A phenylalanine on a helix of the bacterial peptide methionine sulfoxide reductase MsrA stood at the heart of the site, with a proline and two lysines farther along the same helix.

The target sequence was: MNEVATLGGGCFWCLEAVFLDVEGVTAVESGYAGGHVDAPSYEAVCNGETGHAEVVNLTFDPAVIGYREILEIFFATHDPTQLNRQGNDVGTQYRSVIFTHSVEQACIATAMRDELAARRFYDAPIVTQIEPLAGNYWPAEAYHQNYFANHPAQGYCAFVIAPKVAKFRQRFAHRLKSRRA

The starting minibinder, 92 residues long, was: MDPEFKRRLIALVRRHVTDPELLAQFIAIVDFVDEHPEEVTEERYREHYRQMDEIVTAAVPNATEAELDRAGELFMELDALQQRYAEENRRR

A model of the two together, with the target as the first chain:
């Protein structure tokens, strides 16, 4: 039985590229969540006035990888201390946010955020928001899906996404679909 | 080239790249673009692009996510500057 996670942490192309290679993650969709505009366009979200975050919607098999392990990857693959931005991507659409699908997910997410804060792993406070999804998710346009694989030479892909993916693959080698090569 | 940008860019790469040949290659790219913008052709830009990709790969193992974001900003700015020069030089 598959479970769903909905996570925002900067540009959704970055998180998409990471989670597409995670064993147990059976689907990754880039989308928008948490705002007040129905069926938003990418342009509307980029204006910063819809309230939506850019997110990835992950379908995963909990017998292979659990929600807590999904969150370990999530926190390791963006900077959760940057309020309403991720690097040069500035705006509420790039916020660090976990949209929960159940009380159990909310409990796990809160516990993990508290553990990371207690360890003082980061040089600044964790600002990740934790909110119920409440069905407020909209898929992004088809051209955003699998973007990194389709545009590897594009500057953002080459200089922002590719280094993040490389670091992820080094740290989480035991979780990769591609580890069987 | 903005001298503050140049200094930040070189300092970032020096912090994360320990291979002196790669570091020297990077400094040479930056100096070329700064000192000879009229010689940044499409062909030269594509050569620099491949070299920059190698340098980024060498820096990744020791960088935090925040450092990767900062590096990405600076490398994208350098890439955009070279693209602009190549376009301008093509029109001449």
């Amino acid at each position: 039985m598959n479970e769903v996670a909905t996570l925002g942490g900067g540009c959704f192309w970055c998180l998409e590229a990471v989670f597409l290679d995670v064993e147990g993650v059976t689907a990754v969709e880039s989308g928008y969540a948490g705002g007040h505009v129905d069926a938003p366009s990418y342009e509307a979200v980029c204006n910063g006035e819809t309230g939506h975050a850019e997110v990835v919607n992950l379908t995963f098999d909990p017998a292979v990888i659990g929600y807590r392990e999904i969150l370990e990857i999530f926190f390791a693959t963006h900077d959760p201390t940057q309020l309403n931005r991720q690097g040069n991507d500035v705006g509420t659409q790039y916020r660090s946010v976990i949209f929960t699908h159940s009380v159990e997910q909310a409990c796990i997410a809160t516990a993990m955020r508290d553990e990371l804060a207690a360890r003082r792993f980061y040089d600044a406070p964790i600002v990740t928001q934790i909110e119920p999804l409440a069905g407020n998710y909209w898929p992004a346009e088809a051209y955003h899906q699998n973007y990194f694989a389709n545009h590897p030479a594009q500057g953002y892909c080459a200089f922002v996404i590719a280094p993040k993916v490389a670091k992820f693959r080094q740290r989480f080698a035991h979780r990769l679909k591609s580890r069987r090569a | 080239m903005d001298p503050e940008f140049k200094r930040r860019l070189i300092a970032l790469v020096r912090r994360h790249v320990t291979d002196p040949e790669l570091l020297a290659q990077f400094i040479a790219i930056v100096d070329f673009v700064d000192e000879h913008p009229e010689e940044v052709t499409e062909e030269r830009y594509r050569e620099h692009y491949r070299q920059m990709d190698e340098i980024v790969t060498a820096a990744v193992p020791n960088a935090t996510e925040a450092e990767l974001d900062r590096a990405g900003e600076l490398f994208m700015e350098l890439d955009a500057l070279q693209q602009r020069y190549a376009e301008e030089n093509r029109r001449r």

The binder's helix 3 (including positions 49 to 61) and helix 4 (including 65 to 79) lay against that phenylalanine, target Phe159, and its neighbors. All structures and binding effects described here were computed predictions, not laboratory findings. Each candidate was compared with its parent, the best design up to that point.

The first candidate combined p.Asp53Ala, p.Glu65Met and p.Leu68Ile. Asp53 had no steady partner, Glu65 touched target Thr77, His78 and Asp79 and formed salt bridges with Lys164 and Lys167, and Leu68 lay against both lysines and Pro163. The swaps probably left the binder binding far more tightly, by the model's estimate, and this became the parent. Met65 met target Thr77, Lys164, Lys167 and Phe168, Ile68 kept Pro163 and Lys167, and Ala53 grazed Phe159. Nonpolar packing along the lysine stems may have outweighed exposed salt bridges, though no swap was isolated.

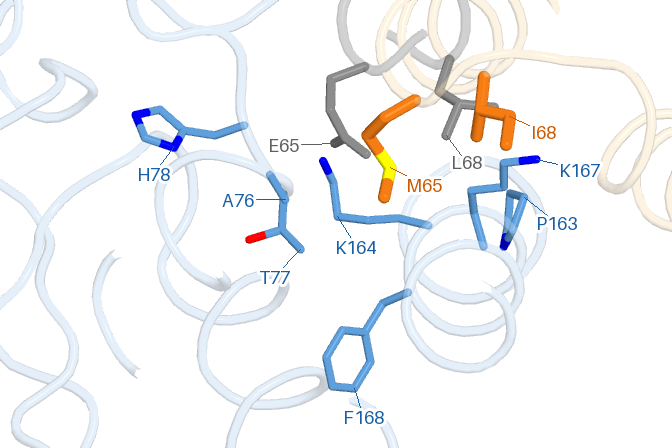
The swaps p.Glu65Met and p.Leu68Ile, old side chains gray and new orange, with target residues including Thr77, Lys164 and Lys167 in blue. Throughout, dashed lines are the polar contacts of just the one model drawn; the text follows the consensus of the predictions, so the two can differ.

Next came p.Met52His and p.Pro61Leu. Met52 had rested on target Phe159, while Pro61 brushed Lys167 and Gln170. Once both swaps were made, the predicted grip was far looser than the parent's. His52 still met Phe159, and Leu61 reached Gln170 and made a backbone hydrogen bond to Lys167, but binder Val60 lost its own. A polar imidazole may have suited the phenyl ring poorly, or removing proline may have shifted the helix end.

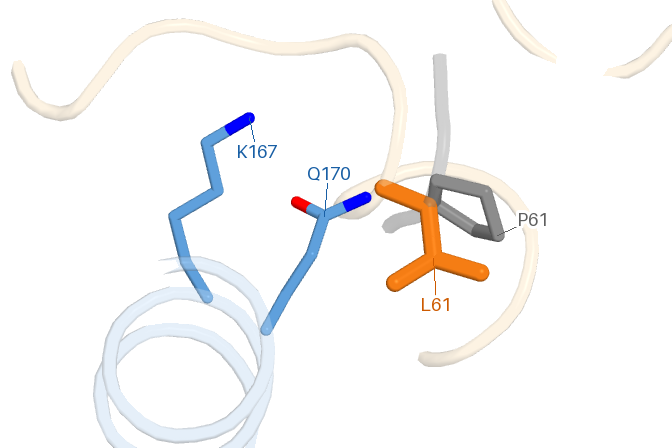
The swap p.Pro61Leu beside target Lys167 and Gln170.

In helix 4, p.Met65Gln, p.Glu73Ser and p.Phe75Met changed residues that touched, respectively, the target's Thr77 and lysine patch, its Gly87 and Asn88 loop, and Phe159. With these swaps, the binder was expected to bind far less tightly. The model could not place it reliably, so lost hydrophobic packing was only a possible cause.

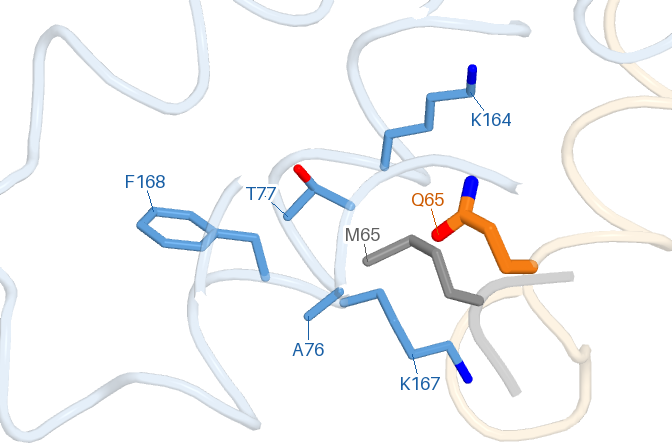
The site of p.Met65Gln, with target Thr77, Lys164, Lys167 and Phe168.

Another candidate paired p.Ala63Trp with p.Glu73Ser. Ala63, in the loop between the helices, made a backbone hydrogen bond to target Lys167, and Glu73 touched Gly87 and Asn88. This variant was predicted to bind more weakly. Trp63 kept the bond but added no packing, while Ser73 lost Gly87. Either unused bulk or shortened reach could have been responsible.

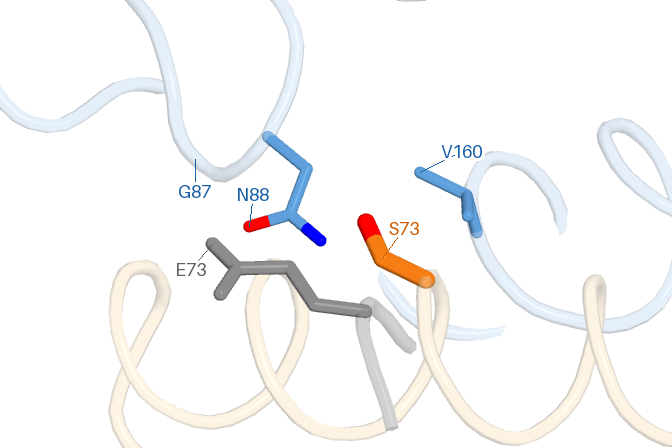
The swap p.Glu73Ser near target Gly87, Asn88 and Val160.

The swap p.Met65Pro removed the side chain lying against target Thr77, Lys164, Lys167 and Phe168. Our model estimated that it diminished binding. Pro65 touched only target His78, suggesting that its compact ring could not span the patch that methionine covered.

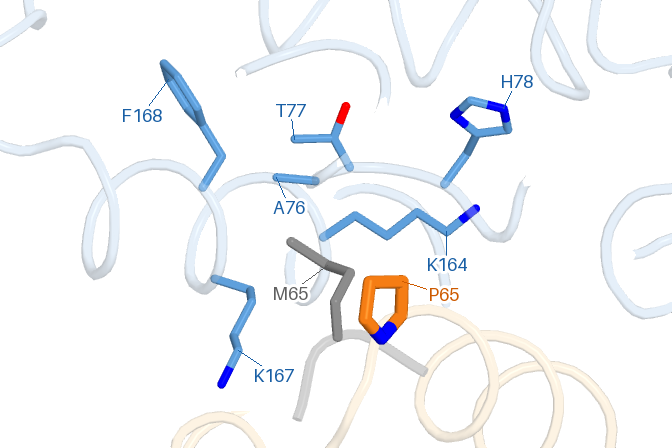
The swap p.Met65Pro among target Thr77, His78, Lys164 and Lys167.

The binder was then altered by p.Met65Pro together with p.Gly72Ala, at a helix 4 glycine that skimmed target Phe159 and Val160. Its computed grip was thereby greatly loosened, and no reliable bound arrangement emerged. Because proline alone had cost less, the added methyl group appeared to do further harm, perhaps by crowding the helix's approach to the target.

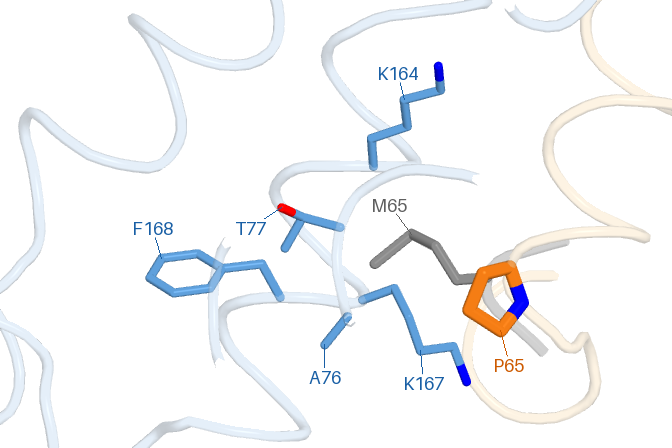
The site of p.Met65Pro, with target Ala76, Thr77, Lys164 and Phe168.

In helix 3, p.Tyr49His replaced a ring that hydrogen-bonded to the backbone of target Ala153 and lay against Gly155, Ala158 and Phe159. The prediction was that this probably left the binder binding more tightly, and the candidate became the parent. His49 kept the hydrogen bond and the Phe159 contact, and binder Val56 now reached Phe159 too. The smaller ring may have let the helix settle more favorably.

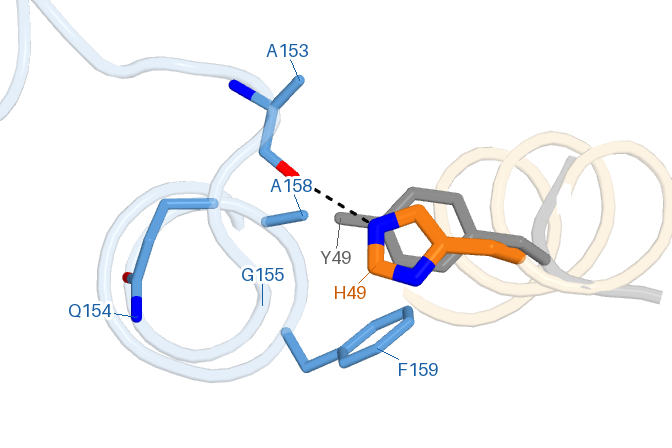
The swap p.Tyr49His beside target Ala153, Gly155, Ala158 and Phe159.

The swaps p.His49Met, p.Ile68Val and p.Gly72Ala changed that histidine, the isoleucine on target Pro163 and Lys167, and the glycine near Val160. Once they were made, the modelled grip was far looser than the parent's. Met49 lost the Ala153 bond, Val68 kept its partners, and Ala72 pressed on Val160. Binder Met65 also left target Thr77 and Lys164, consistent with a displaced helix 4.

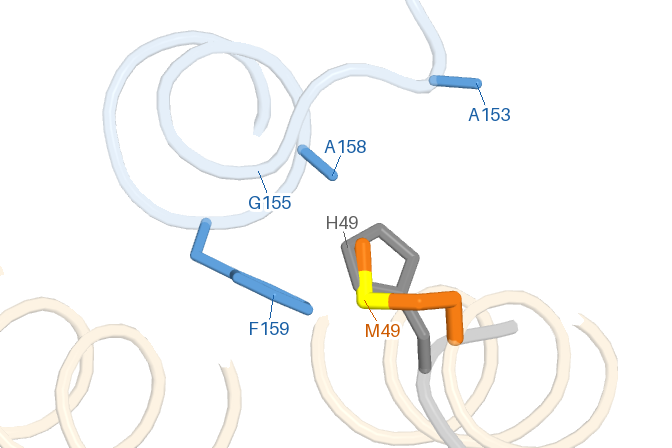
The swap p.His49Met near target Ala153 and Phe159.

A related candidate carried p.His49Asn and p.Ile68Val, at the residues touching target Ala153 and Phe159, and Pro163 and Lys167. With this pair, the binder was expected to bind less tightly. Asn49 preserved the hydrogen bond, but Val68 lost Lys167, and binder Met65 again left Thr77 and Lys164. Smaller side chains may have thinned the packing at either position.

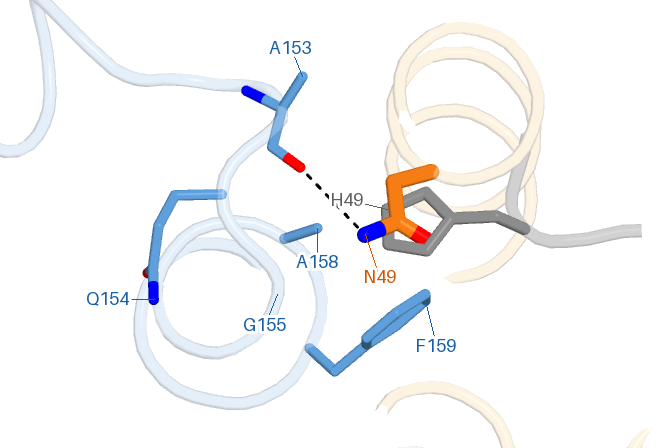
The swap p.His49Asn beside target Ala153, Gln154 and Phe159.

Next, p.His49Glu, p.Met65Val and p.Gly72Ala changed the residues facing target Ala153, the Thr77 and lysine patch, and Val160. This variant probably bound much more weakly, according to the model. Glu49 touched Phe159 without the hydrogen bond, Val65 only grazed target Ala76, and Ala72 met Val160. A carboxylate cannot donate a hydrogen bond and valine lacks methionine's reach, so several losses plausibly combined.

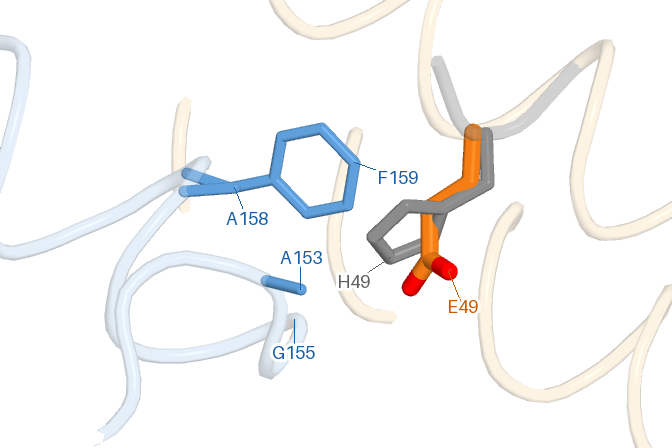
The swap p.His49Glu near target Ala153, Ala158 and Phe159.

The swap p.Glu73Asp shortened the acidic side chain lying against target Gly87 and Asn88. Our model estimated that it reduced binding. Yet Asp73 kept both contacts and added a hydrogen bond to the Asn88 backbone. Although binder Val56 slipped off Phe159, the contacts did not clearly explain the result.

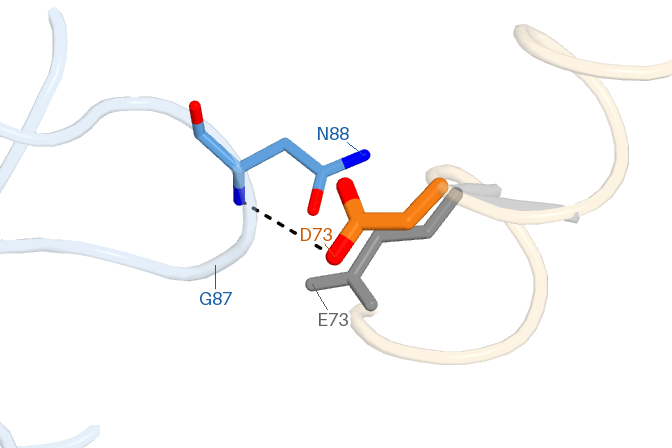
The swap p.Glu73Asp against target Gly87 and Asn88.

Helix 3 was altered by p.Met52Glu and p.Val56Arg, where both old residues touched target Phe159 and the valine also met Pro163. The predicted grip was thereby loosened sharply. No dependable complex was obtained, but charges would likely have been costly to bury against this nonpolar surface.

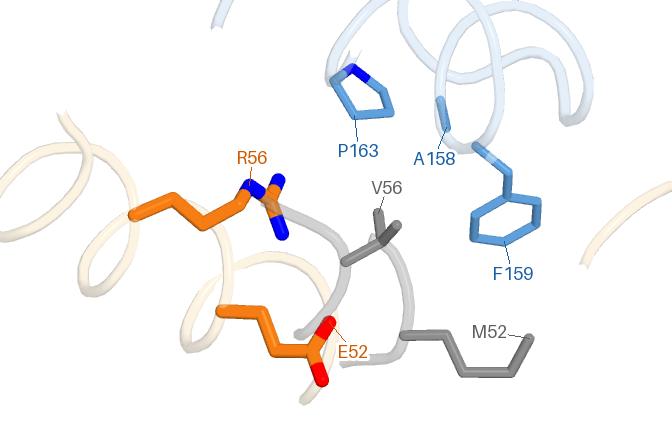
The swaps p.Val56Arg and p.Met52Glu, laid onto the parent's pose, with target Ala158, Phe159 and Pro163.

The pair p.Met52Trp and p.Met65Asp replaced the methionine on target Phe159 and the one on Thr77, Lys164 and Lys167. These swaps probably left the binder holding far less tightly, as modelled. Trp52 stayed on Phe159, while Asp65 traded methionine's packing for a salt bridge to Lys167. That charge pair may have been poor compensation, although tryptophan's bulk could also have interfered.

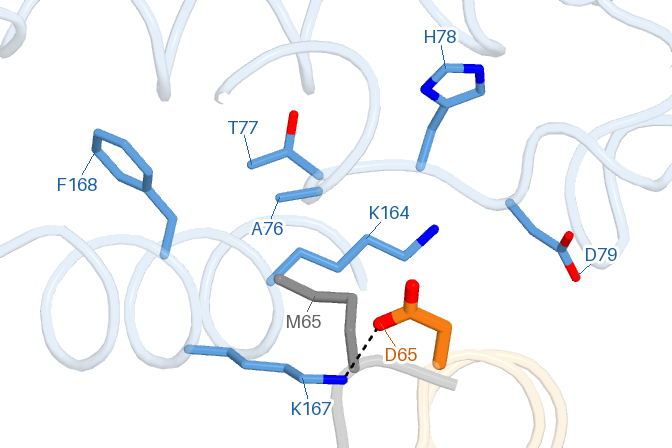
The swap p.Met65Asp among target Thr77, Lys164 and Lys167.

Along helix 4 came p.Glu73Phe, p.Met76Arg and p.Asp79Glu. Binder Glu73 had touched target Gly87 and Asn88, binder Met76 had covered Gly155, Tyr156, Phe159 and Val160, and binder Asp79 had met Phe159. Once the swaps were made, the computed grip was much looser than the parent's. Phe73 lost Gly87, Arg76 lost Phe159 and Val160, and Glu79 kept its contact. Lost nonpolar packing at position 76 was a plausible but unisolated cause.

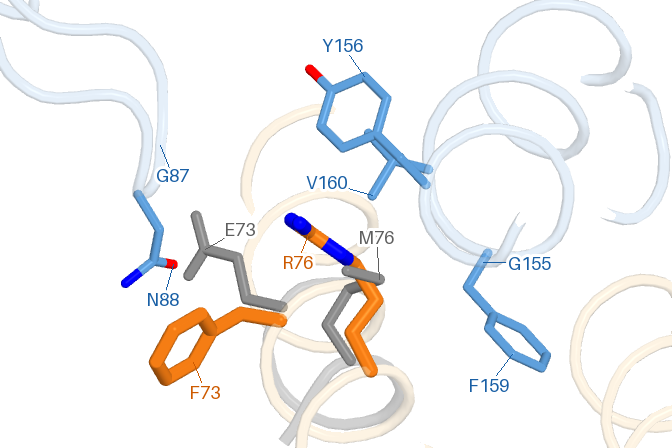
The swaps p.Met76Arg and p.Glu73Phe with target Asn88, Tyr156, Phe159 and Val160.

The swap p.Val56Leu enlarged a helix 3 residue resting on target Phe159 and Pro163. With it, the binder was expected to bind about as tightly, and the parent was retained. Leu56 touched the same partners, suggesting room for an extra carbon but little reward for it.

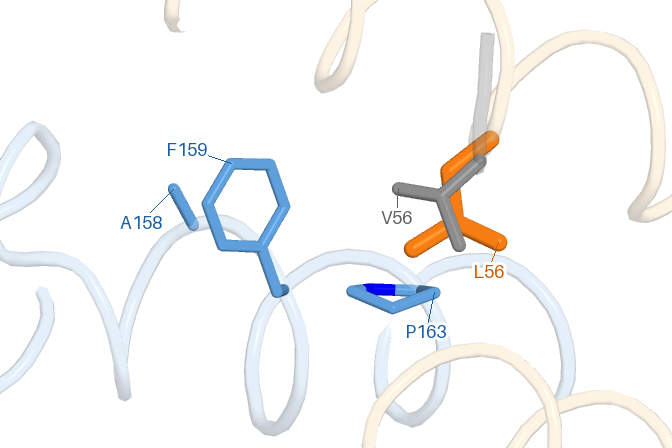
The swap p.Val56Leu beside target Ala158, Phe159 and Pro163.

Another candidate joined p.His49Trp to p.Thr57Leu. His49 had bonded to target Ala153 and touched Phe159, whereas Thr57 had no lasting contact. This variant was predicted to bind more strongly and became the parent. Trp49 gave up the hydrogen bond but lay across Ala153, Ala158 and Phe159, and Leu57 reached target Ala162 and Pro163. Broader hydrophobic coverage, from either swap or both, was the likely reason.

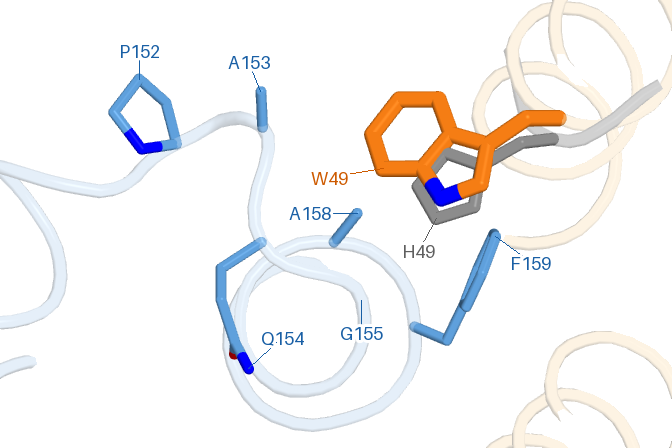
The swap p.His49Trp near target Pro152, Ala153, Ala158 and Phe159.

Then p.Trp49Met removed the indole lying across target Ala153, Ala158 and Phe159. Our model estimated that binding was essentially unchanged, so the parent kept tryptophan. Met49 touched only Phe159. The indole's extra contacts thus seemed dispensable, hinting that binder Leu57 had contributed to the preceding gain.

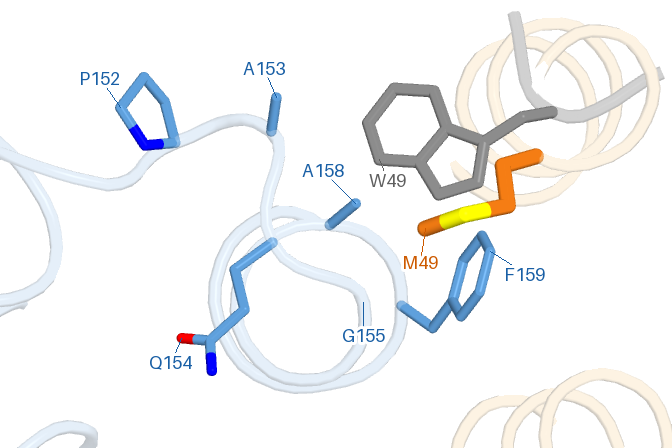
The swap p.Trp49Met beside target Ala153, Ala158 and Phe159.

Helix 4 was altered by p.Ile68Phe, where isoleucine sat against target Pro163 and Lys167. The binder's predicted grip was thereby greatly loosened. Phe68 kept both partners, but binder Leu57 lost Pro163, suggesting that the large ring disturbed the shared packing of the two helices.

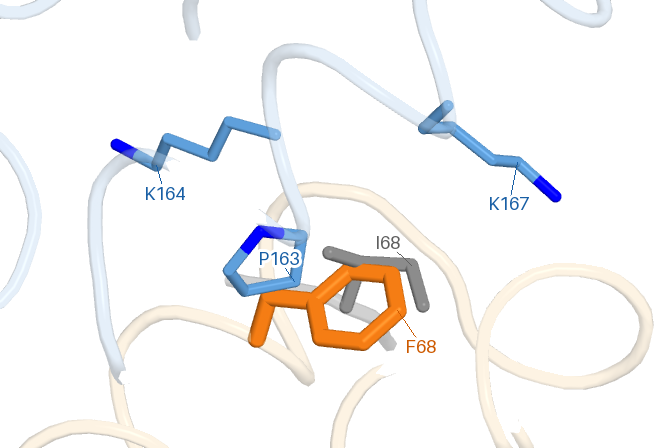
The swap p.Ile68Phe against target Pro163, Lys164 and Lys167.

The best design overall carried p.Tyr49Trp, p.Asp53Ala, p.Thr57Leu, p.Glu65Met and p.Leu68Ile. It was predicted to bind far better than the start, with a confidently modelled interface.

Its sequence was: MDPEFKRRLIALVRRHVTDPELLAQFIAIVDFVDEHPEEVTEERYREHWRQMAEIVLAAVPNATMAEIDRAGELFMELDALQQRYAEENRRR

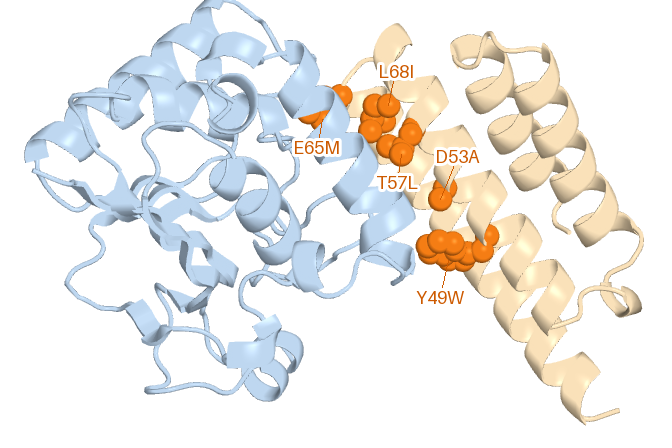
The whole final complex, target pale blue and binder pale orange, with side chains that differ from the start as orange spheres.

The predictions favored a binder that covered the target helix from Phe159 to Lys167 with well-fitted nonpolar side chains. Binder Met52, Phe75 and Met76 surrounded Phe159, though they were changed only alongside other residues. Around target Pro163, the favored residues were valine or leucine at 56, leucine at 57 and isoleucine at 68. Position 65 suited a long, uncharged methionine reaching target Thr77 and the lysines. At 49, histidine surpassed tyrosine, and tryptophan and methionine served about equally once Leu57 was present.

Polar support came from the backbones of binder Val60 and Ala63 at target Lys167, from binder Asp69 paired with Lys164, and from glutamate in preference to aspartate at 73. The predictions disfavored proline at 65, phenylalanine at 68 and every combination that put alanine at 72, a short or polar residue at 65, or charge at 52, 56 or 76.